# Fitting a helical minibinder to a bacterial mRNA interferase

A surface that mixes hydrophobic side chains with charged and polar groups asks two things of a binder: to cover the former closely, and to offer partners to any of the latter that it shields from water. Here the target was a bacterial mRNA interferase, and the binder was a 63-residue protein with two helices. All structures and rankings were computed, and none has experimental support.

Target: MYKLNRGQLWLANLGTVQGCDDHIKRGIRPVVIVSNNRANKYSPVIHVVPVTTKVRRRRYLPTHVFLNGFHTPGLHSHSTATCEQVQAINTTDLIEYIGKLSRTQMLKISLALAVQFAIDTEGEV

Starting binder: DREELDEFIDEQVEQLIFIRKTIEKMARRSKNDPEKSKLLIKILKEMLKEFDKDVDELIEEFE

The two are predicted to dock like this:
């Protein structure tokens, strides 16, 4: 239906918790597509970053990216992209397109993912 | 709570400084490509403007 592109914000079903303590974001929530567009076109599996409306700061993580609720189409409150919780989902888990992040928001997310995975964004020498 | 807001702003400043340093490194490594260096500086200016708006709007929400 929609062409899936990196930077799109979708409502997605991330499943339900079946264990006791679960630190992984689940449930129906906004997600940001972060997989590359070649993978998005040809693979039934994409990678997404879950978004939470809880902007509270008990612990700052350098992998949390603030999304301004007034200036992010598809969001109605300030939100956090929790990049350390990037996960693979099936494209059939996407429910509804709700918006697109700006270039600067996506750069912040890219750098946060590089921090999470210890990737040198300047290339490895 | 105001302490939570101040702490959040401080963390966003730290993130912005990290991004600035990363962009400056990329621009130095692209000194033979002036169009890429211009684009990187433009992106940094754009992020600074967005940060300014984010702070203003967060303070307004705190009343």
């Amino acid at each position: 239906m929609y062409k899936l592109n990196r930077g799109q914000l979708w409502l997605a079903n991330l499943g339900t918790v079946q264990g006791c303590d679960d630190h992984i974001k689940r449930g129906i929530r906004p997600v940001v597509i972060v997989s590359n567009n070649r993978a998005n076109k040809y693979s039934p599996v994409i990678h997404v970053v879950p978004v939470t409306t809880k902007v509270r700061r008990r612990r700052y993580l350098p992998t949390h990216v603030f999304l301004n609720g007034f200036h992010t189409p598809g969001l109605h409150s300030h939100s956090t992209a929790t990049c350390e919780q990037v996960q693979a989902i099936n494209t059939t888990d996407l429910i509804e397109y709700i918006g697109k992040l700006s270039r600067t928001q996506m750069l912040k997310i890219s750098l946060a993912l590089a921090v999470q995975f210890a990737i040198d964004t300047e290339g490895e020498v | 709570d105001r302490e939570e807001l101040d702490e959040f702003i401080d963390e966003q400043v730290e993130q912005l400084i990290f991004i600035r340093k990363t962009i400056e490194k990329m621009a130095r490594r692209s000194k033979n490509d002036p169009e890429k260096s211009k684009l990187l500086i433009k992106i940094l200016k754009e992020m600074l403007k967005e940060f300014d708006k984010d702070v203003d709007e967060l303070i307004e929400e705190f009343e």

The starting binder could not be placed on the target with confidence. Each variant was made from, and compared with, the best design so far, called the parent.

## Polar positions along the helices

Variant 1, Q15S/E46S/D54V/E57S, ranked lower than the starting design. It shortened one side chain in helix 1 and removed three carboxylates from helix 2. Neither sequence had a reliable binding mode, so contacts could not explain the difference.

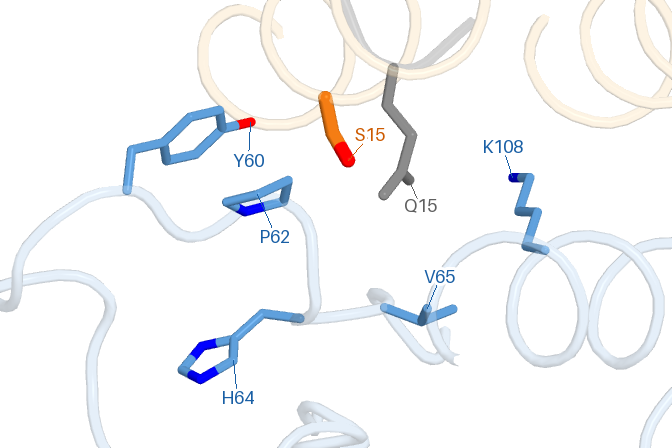
Q15S near target Y60, P62, H64, V65 and K108, with the old side chain in gray, the new one in orange and target residues in blue. In every panel, a dashed line is a polar contact in that particular model; the description keeps to bonds found in a majority of the models.

Variant 2, M26E/L39A/E50N/E61K, was disfavored by the calculation. Two hydrophobic residues became charged or small, and two helix 2 glutamates became neutral or positive. Placement remained uncertain, and the starting design stayed the parent.

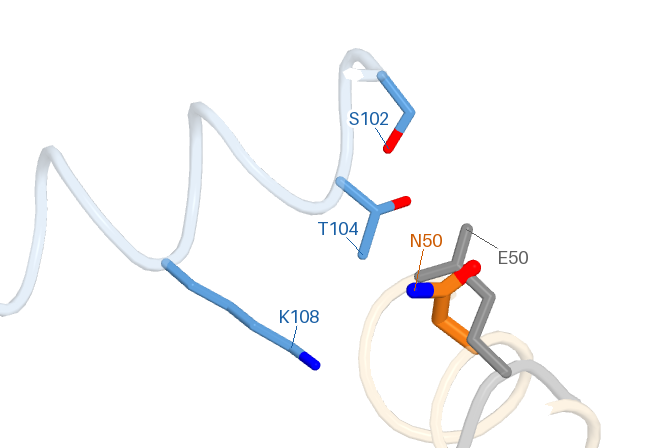
E50N with target S102, T104 and K108.

With variant 3, E57D, the modelled interface improved. The binder now had a credible pose, in which D57 of helix 2 hydrogen-bonded to target N68 and H71 and rested against F70. Aspartate carries the same charge as glutamate with one methylene fewer, so the gain probably came from holding the carboxylate at a better distance from this loop. E57D was carried forward.

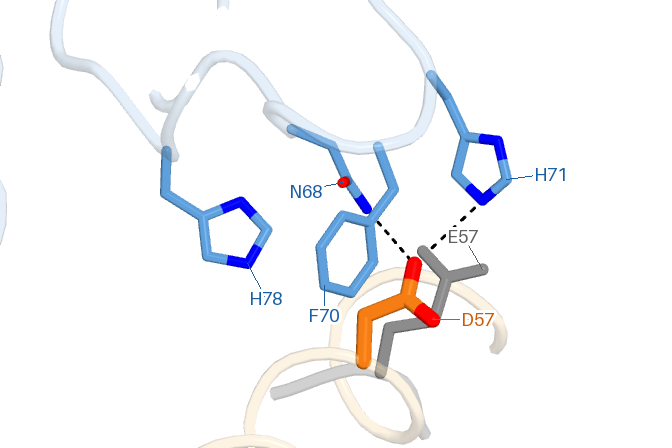
E57D with target N68, F70, H71 and H78.

## Facing the target's C-terminal helix

Variant 4, I19F/K25R/E50D, ranked higher and became the parent. In helix 1, F19 lay against target K108 and L111 as isoleucine had, perhaps covering them more fully with its ring. R25 only grazed target D120 and E122, whereas lysine had formed a salt bridge with E122. In helix 2, D50 kept the hydrogen bond to target T104 but made less nonpolar contact. Binder Q15 gained a hydrogen bond to the target backbone at P62, while binder R29 lost one at E122. No mutation could be credited alone.

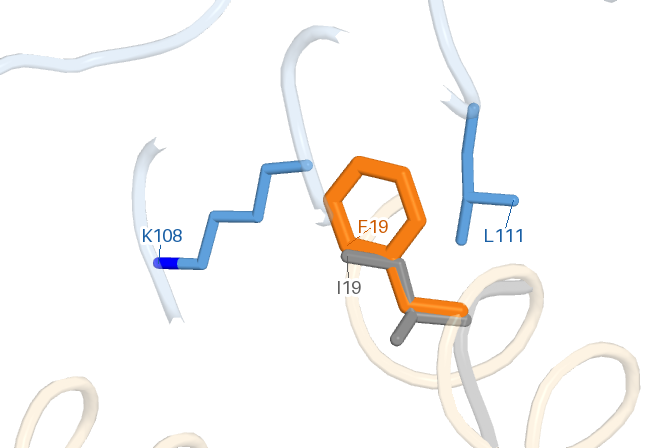
I19F with target K108 and L111.

Variant 5, L39A, was predicted to weaken binding. This helix 2 leucine had only brushed target R103, and alanine made no lasting contact. The other changes looked helpful: binder I43 reached target L107, and binder K42 no longer sat near the like charge of R103. The contacts did not explain the drop, though leucine may have supported the binder's own fold. L39 was retained.

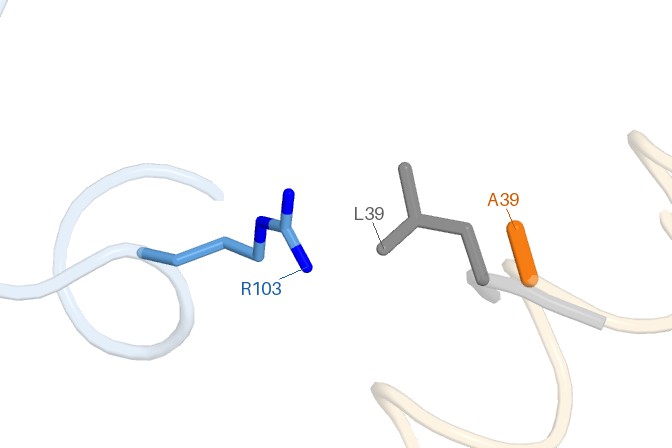
L39A with target R103.

## Helix 1 and the target's F66 strand

Variant 6, F8I, ranked far lower, and the binder's placement became unreliable. F8, early in helix 1, had lain against target V55 and F66. Isoleucine is also hydrophobic, but its branch at the β-carbon puts bulk close to the backbone and suits a helix less well, which may have spoiled the fit.

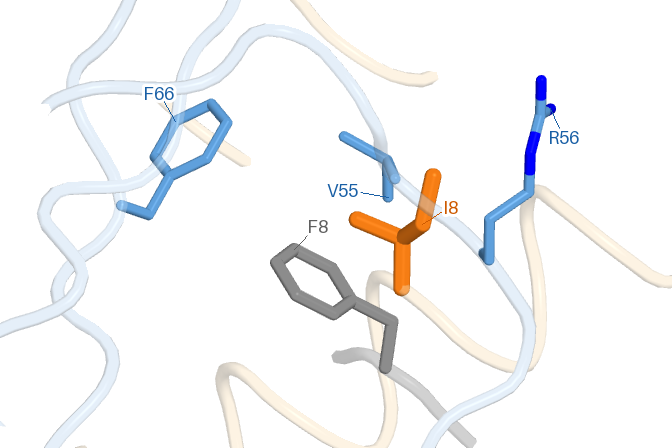
F8I with target V55, R56 and F66.

Variant 7, F8L/D10E/E11H/K53R, was favored by the calculation. L8 contacted target Y60 in place of V55 and F66, and binder Q12 now met F66. H11 kept glutamate's contact with Y60 and added a hydrogen bond to the backbone of target H64, plausibly because histidine can donate one. Position 10 stayed out of the interface, while R53 in helix 2 settled against target H71, which lysine had only skimmed. Position 8 evidently did not require a ring, suggesting that isoleucine's problem had been its shape. All four mutations were carried forward.

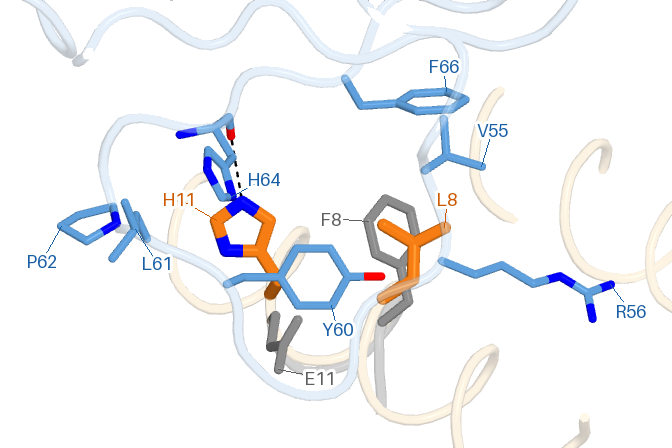
F8L and E11H with target V55, Y60, P62, H64 and F66.

## The edges of the interface

The modelled interface deteriorated sharply in variant 8, E4Y/E46F/D54E. Y4 in helix 1 contacted target H78 instead of R56. In helix 2, F46 exchanged a salt bridge with target R103 for contacts with T104 and L107, and E54 still touched target F66 and hydrogen-bonded to N68. The binder shifted as a whole: its E3 and E7 paired with target R57, but L8, T22 and I23 lost their contacts with target Y60, L111 and L107, respectively. New peripheral salt bridges apparently could not make up for that lost packing.

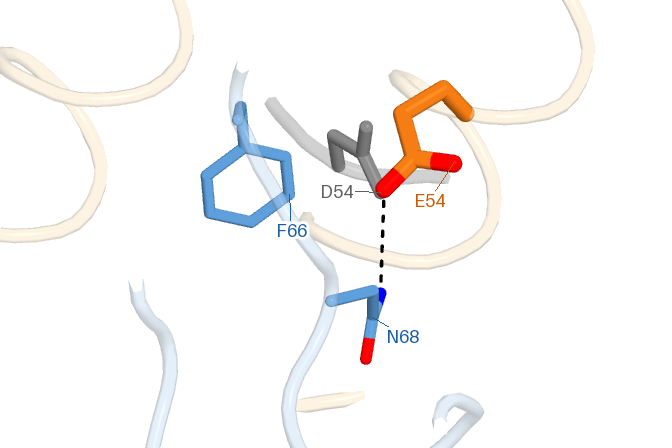
D54E with target F66 and N68.

Variant 9, F19I/R29W/R53E/E61I, was strongly disfavored and had no dependable pose. In the parent, F19 had covered target K108 and L111, R29 had hydrogen-bonded to the E122 backbone, R53 had leaned on H71, and E61 had hydrogen-bonded to H78. Isoleucine at 61 could not make such a bond, and position 53 reversed its charge. I19 had allowed a pose in variant 3, so it was not an obvious sole cause.

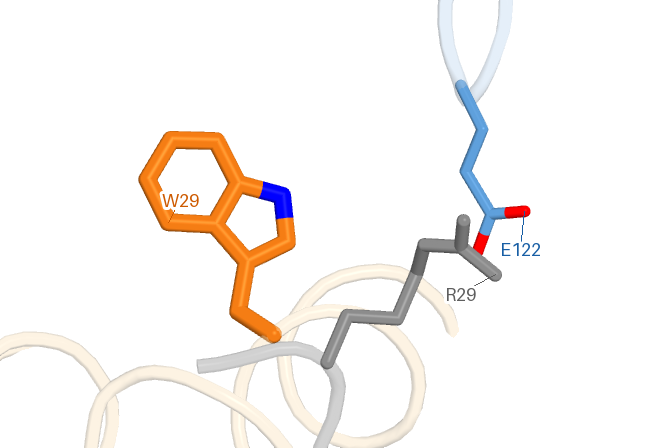
R29W with target E122.

Variant 10, E3Q/E7D/E46D/F62L, left the ranking about the same, and the parent was kept. Q3 gained contact with target R57, while position 7 remained at the fringe of R57, R58 and Y60. D46 lost the salt bridge to target R103, and L62 lost phenylalanine's contact with R56. Elsewhere, binder D50 lost its hydrogen bond to T104, I43 reached L107, and K42 was no longer close to R103. These changes were either individually minor or offset one another.

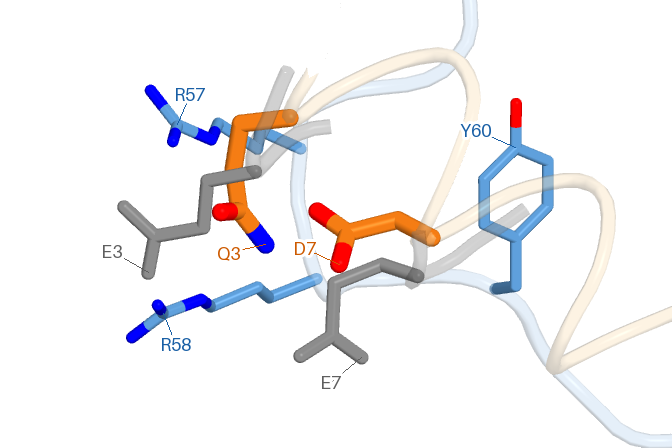
E7D and E3Q with target R57, R58 and Y60.

## Hydrophobic contacts of both helices

Variant 11, E7Y/F19M/L58K/F62Y, ranked much lower, with no trustworthy placement. E7 had made only glancing contacts, but F19 had lain against target K108 and L111, L58 against F66, and F62 against R56. Putting a charged lysine beside the F66 ring and trading F19 for flexible methionine were both plausible liabilities, although this variant could not separate them.

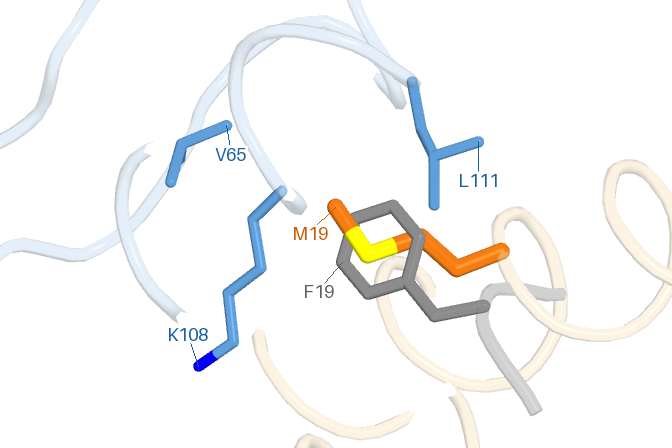
F19M with target V65, K108 and L111.

Variant 12, T22M/F51Y, was predicted to strengthen binding greatly. In helix 1, threonine had touched target L111, and the longer methionine reached both L111 and V115. In helix 2, Y51 lay against target K108, where phenylalanine had made no persistent contact. Binder F19 also reached A112, I23 reached L111 and E7 reached R58, while K42 was no longer near R103. Fuller coverage of the target helix was the likely benefit, though the share of each mutation was unknown. The pair entered the parent.

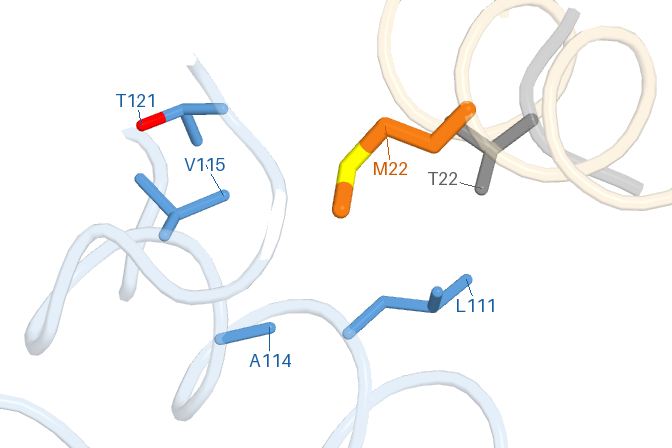
T22M with target L111, A114, V115 and T121.

Variant 13, M47L/R53K, ranked lower. Both helix 2 positions kept their partners, L47 with target L107 and K108, and K53 with H71. Binder H11 added contacts with target L61 and H64, and D50 with K108, but M22 lost L111 and I43 lost R103. Branched leucine may have fitted less readily than methionine and disturbed nearby packing, although the change at 53 could also have contributed.

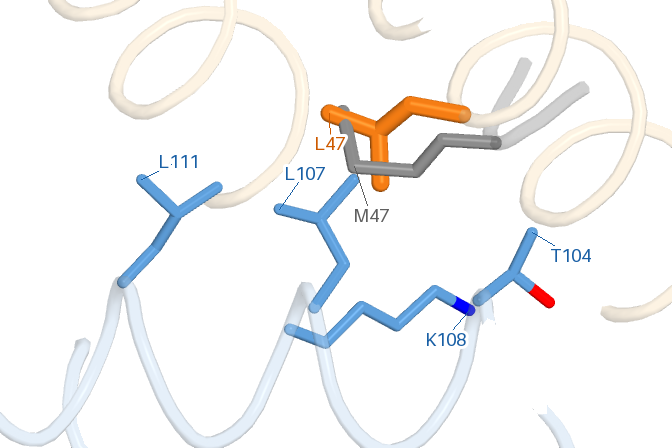
M47L with target T104, L107, K108 and L111.

With variant 14, L8I/M47K/R53H/D54F, the modelled interface deteriorated severely and the pose became uncertain. In the parent, L8 had contacted target Y60 and F66, and R53 had contacted H71. K47 introduced a positive charge where methionine had met target L107 and K108. F54 removed a carboxylate that had hydrogen-bonded to N68 and formed a salt bridge with K108. Together these could have left K108 facing repulsion, and isoleucine at 8 had already been disfavored alone.

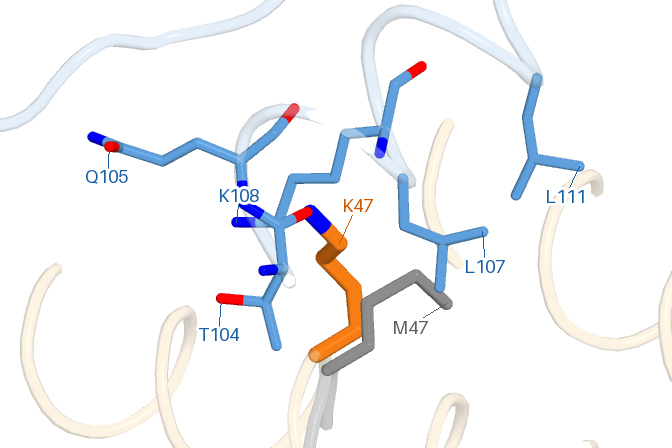
M47K, laid onto the parent's pose, with target T104, L107, K108 and L111.

Variant 15, E7P/F19Q/R25G, was heavily disfavored, and no convincing binding mode remained. E7 had touched target R58, and R25 had only marginally reached D120 and T121, but proline and glycine both tend to destabilize helices. Q19 also put a polar amide where the ring had covered target K108, L111 and A112. Damage to helix 1, poorer packing, or both could have been responsible.

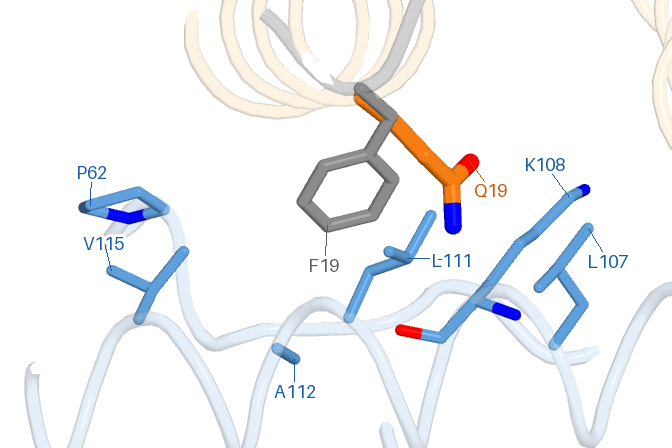
F19Q, laid onto the parent's pose, with target K108, L111, A112 and V115.

Variant 16, Q12Y/R53Y, ranked far below the parent and could not be docked reliably. Q12 had rested against target F66, and R53 against H71. Tyrosine might have complemented either ring, but its rigid bulk may have been hard to accommodate where a flexible side chain had fitted.

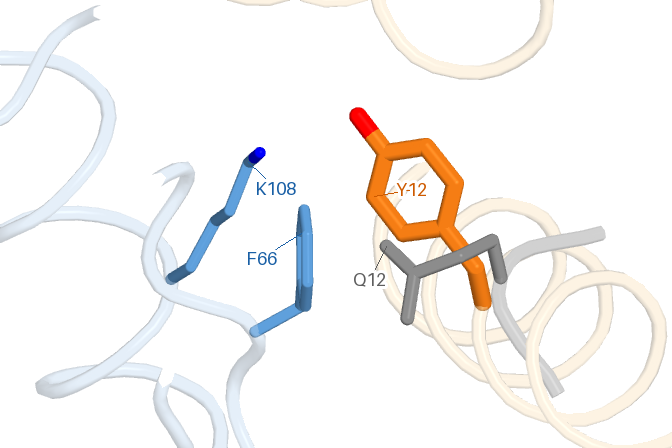
Q12Y, laid onto the parent's pose, with target F66 and K108.

## What the site asks of a binder

The best design was variant 12, which ranked far above the start and had a confidently predicted interface. It carried F8L/D10E/E11H/I19F/T22M/K25R/E50D/F51Y/K53R/E57D.

Final binder: DREELDELIEHQVEQLIFFRKMIERMARRSKNDPEKSKLLIKILKEMLKDYDRDVDDLIEEFE

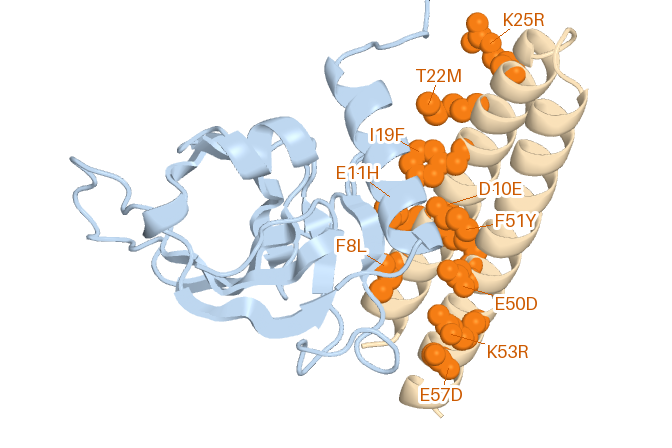
The final complex, with the target in pale blue, the binder in pale orange and side chains that differ from the start as orange spheres.

The predictions favored broad hydrophobic coverage of the target helix at L107, L111, A112 and V115, supplied by binder F18, F19, M22, I23, I43 and M47. Target K108 was met in two ways, with F19, M47 and Y51 against its side chain and D54 paired with its charge. A second patch, target Y60 and F66, took leucines at binder positions 8 and 58, supported by H11 and Q12.

Around these patches, the calculation favored well-placed polar groups. Binder H11 and Q15 hydrogen-bonded to the target backbone at P62 and H64. On helix 2, D54, D57 and E61 supplied carboxylates to target N68, H71 and H78, with R53 alongside H71. The short aspartate at 57 was the only gain traced to a single mutation.

The predictions argued most directly against isoleucine at binder position 8 and alanine at 39. Evidence from combined mutations also counted against charged or polar residues at 19, 47 and 58, added ring bulk at 12, 53 and 54, and proline or glycine within helix 1.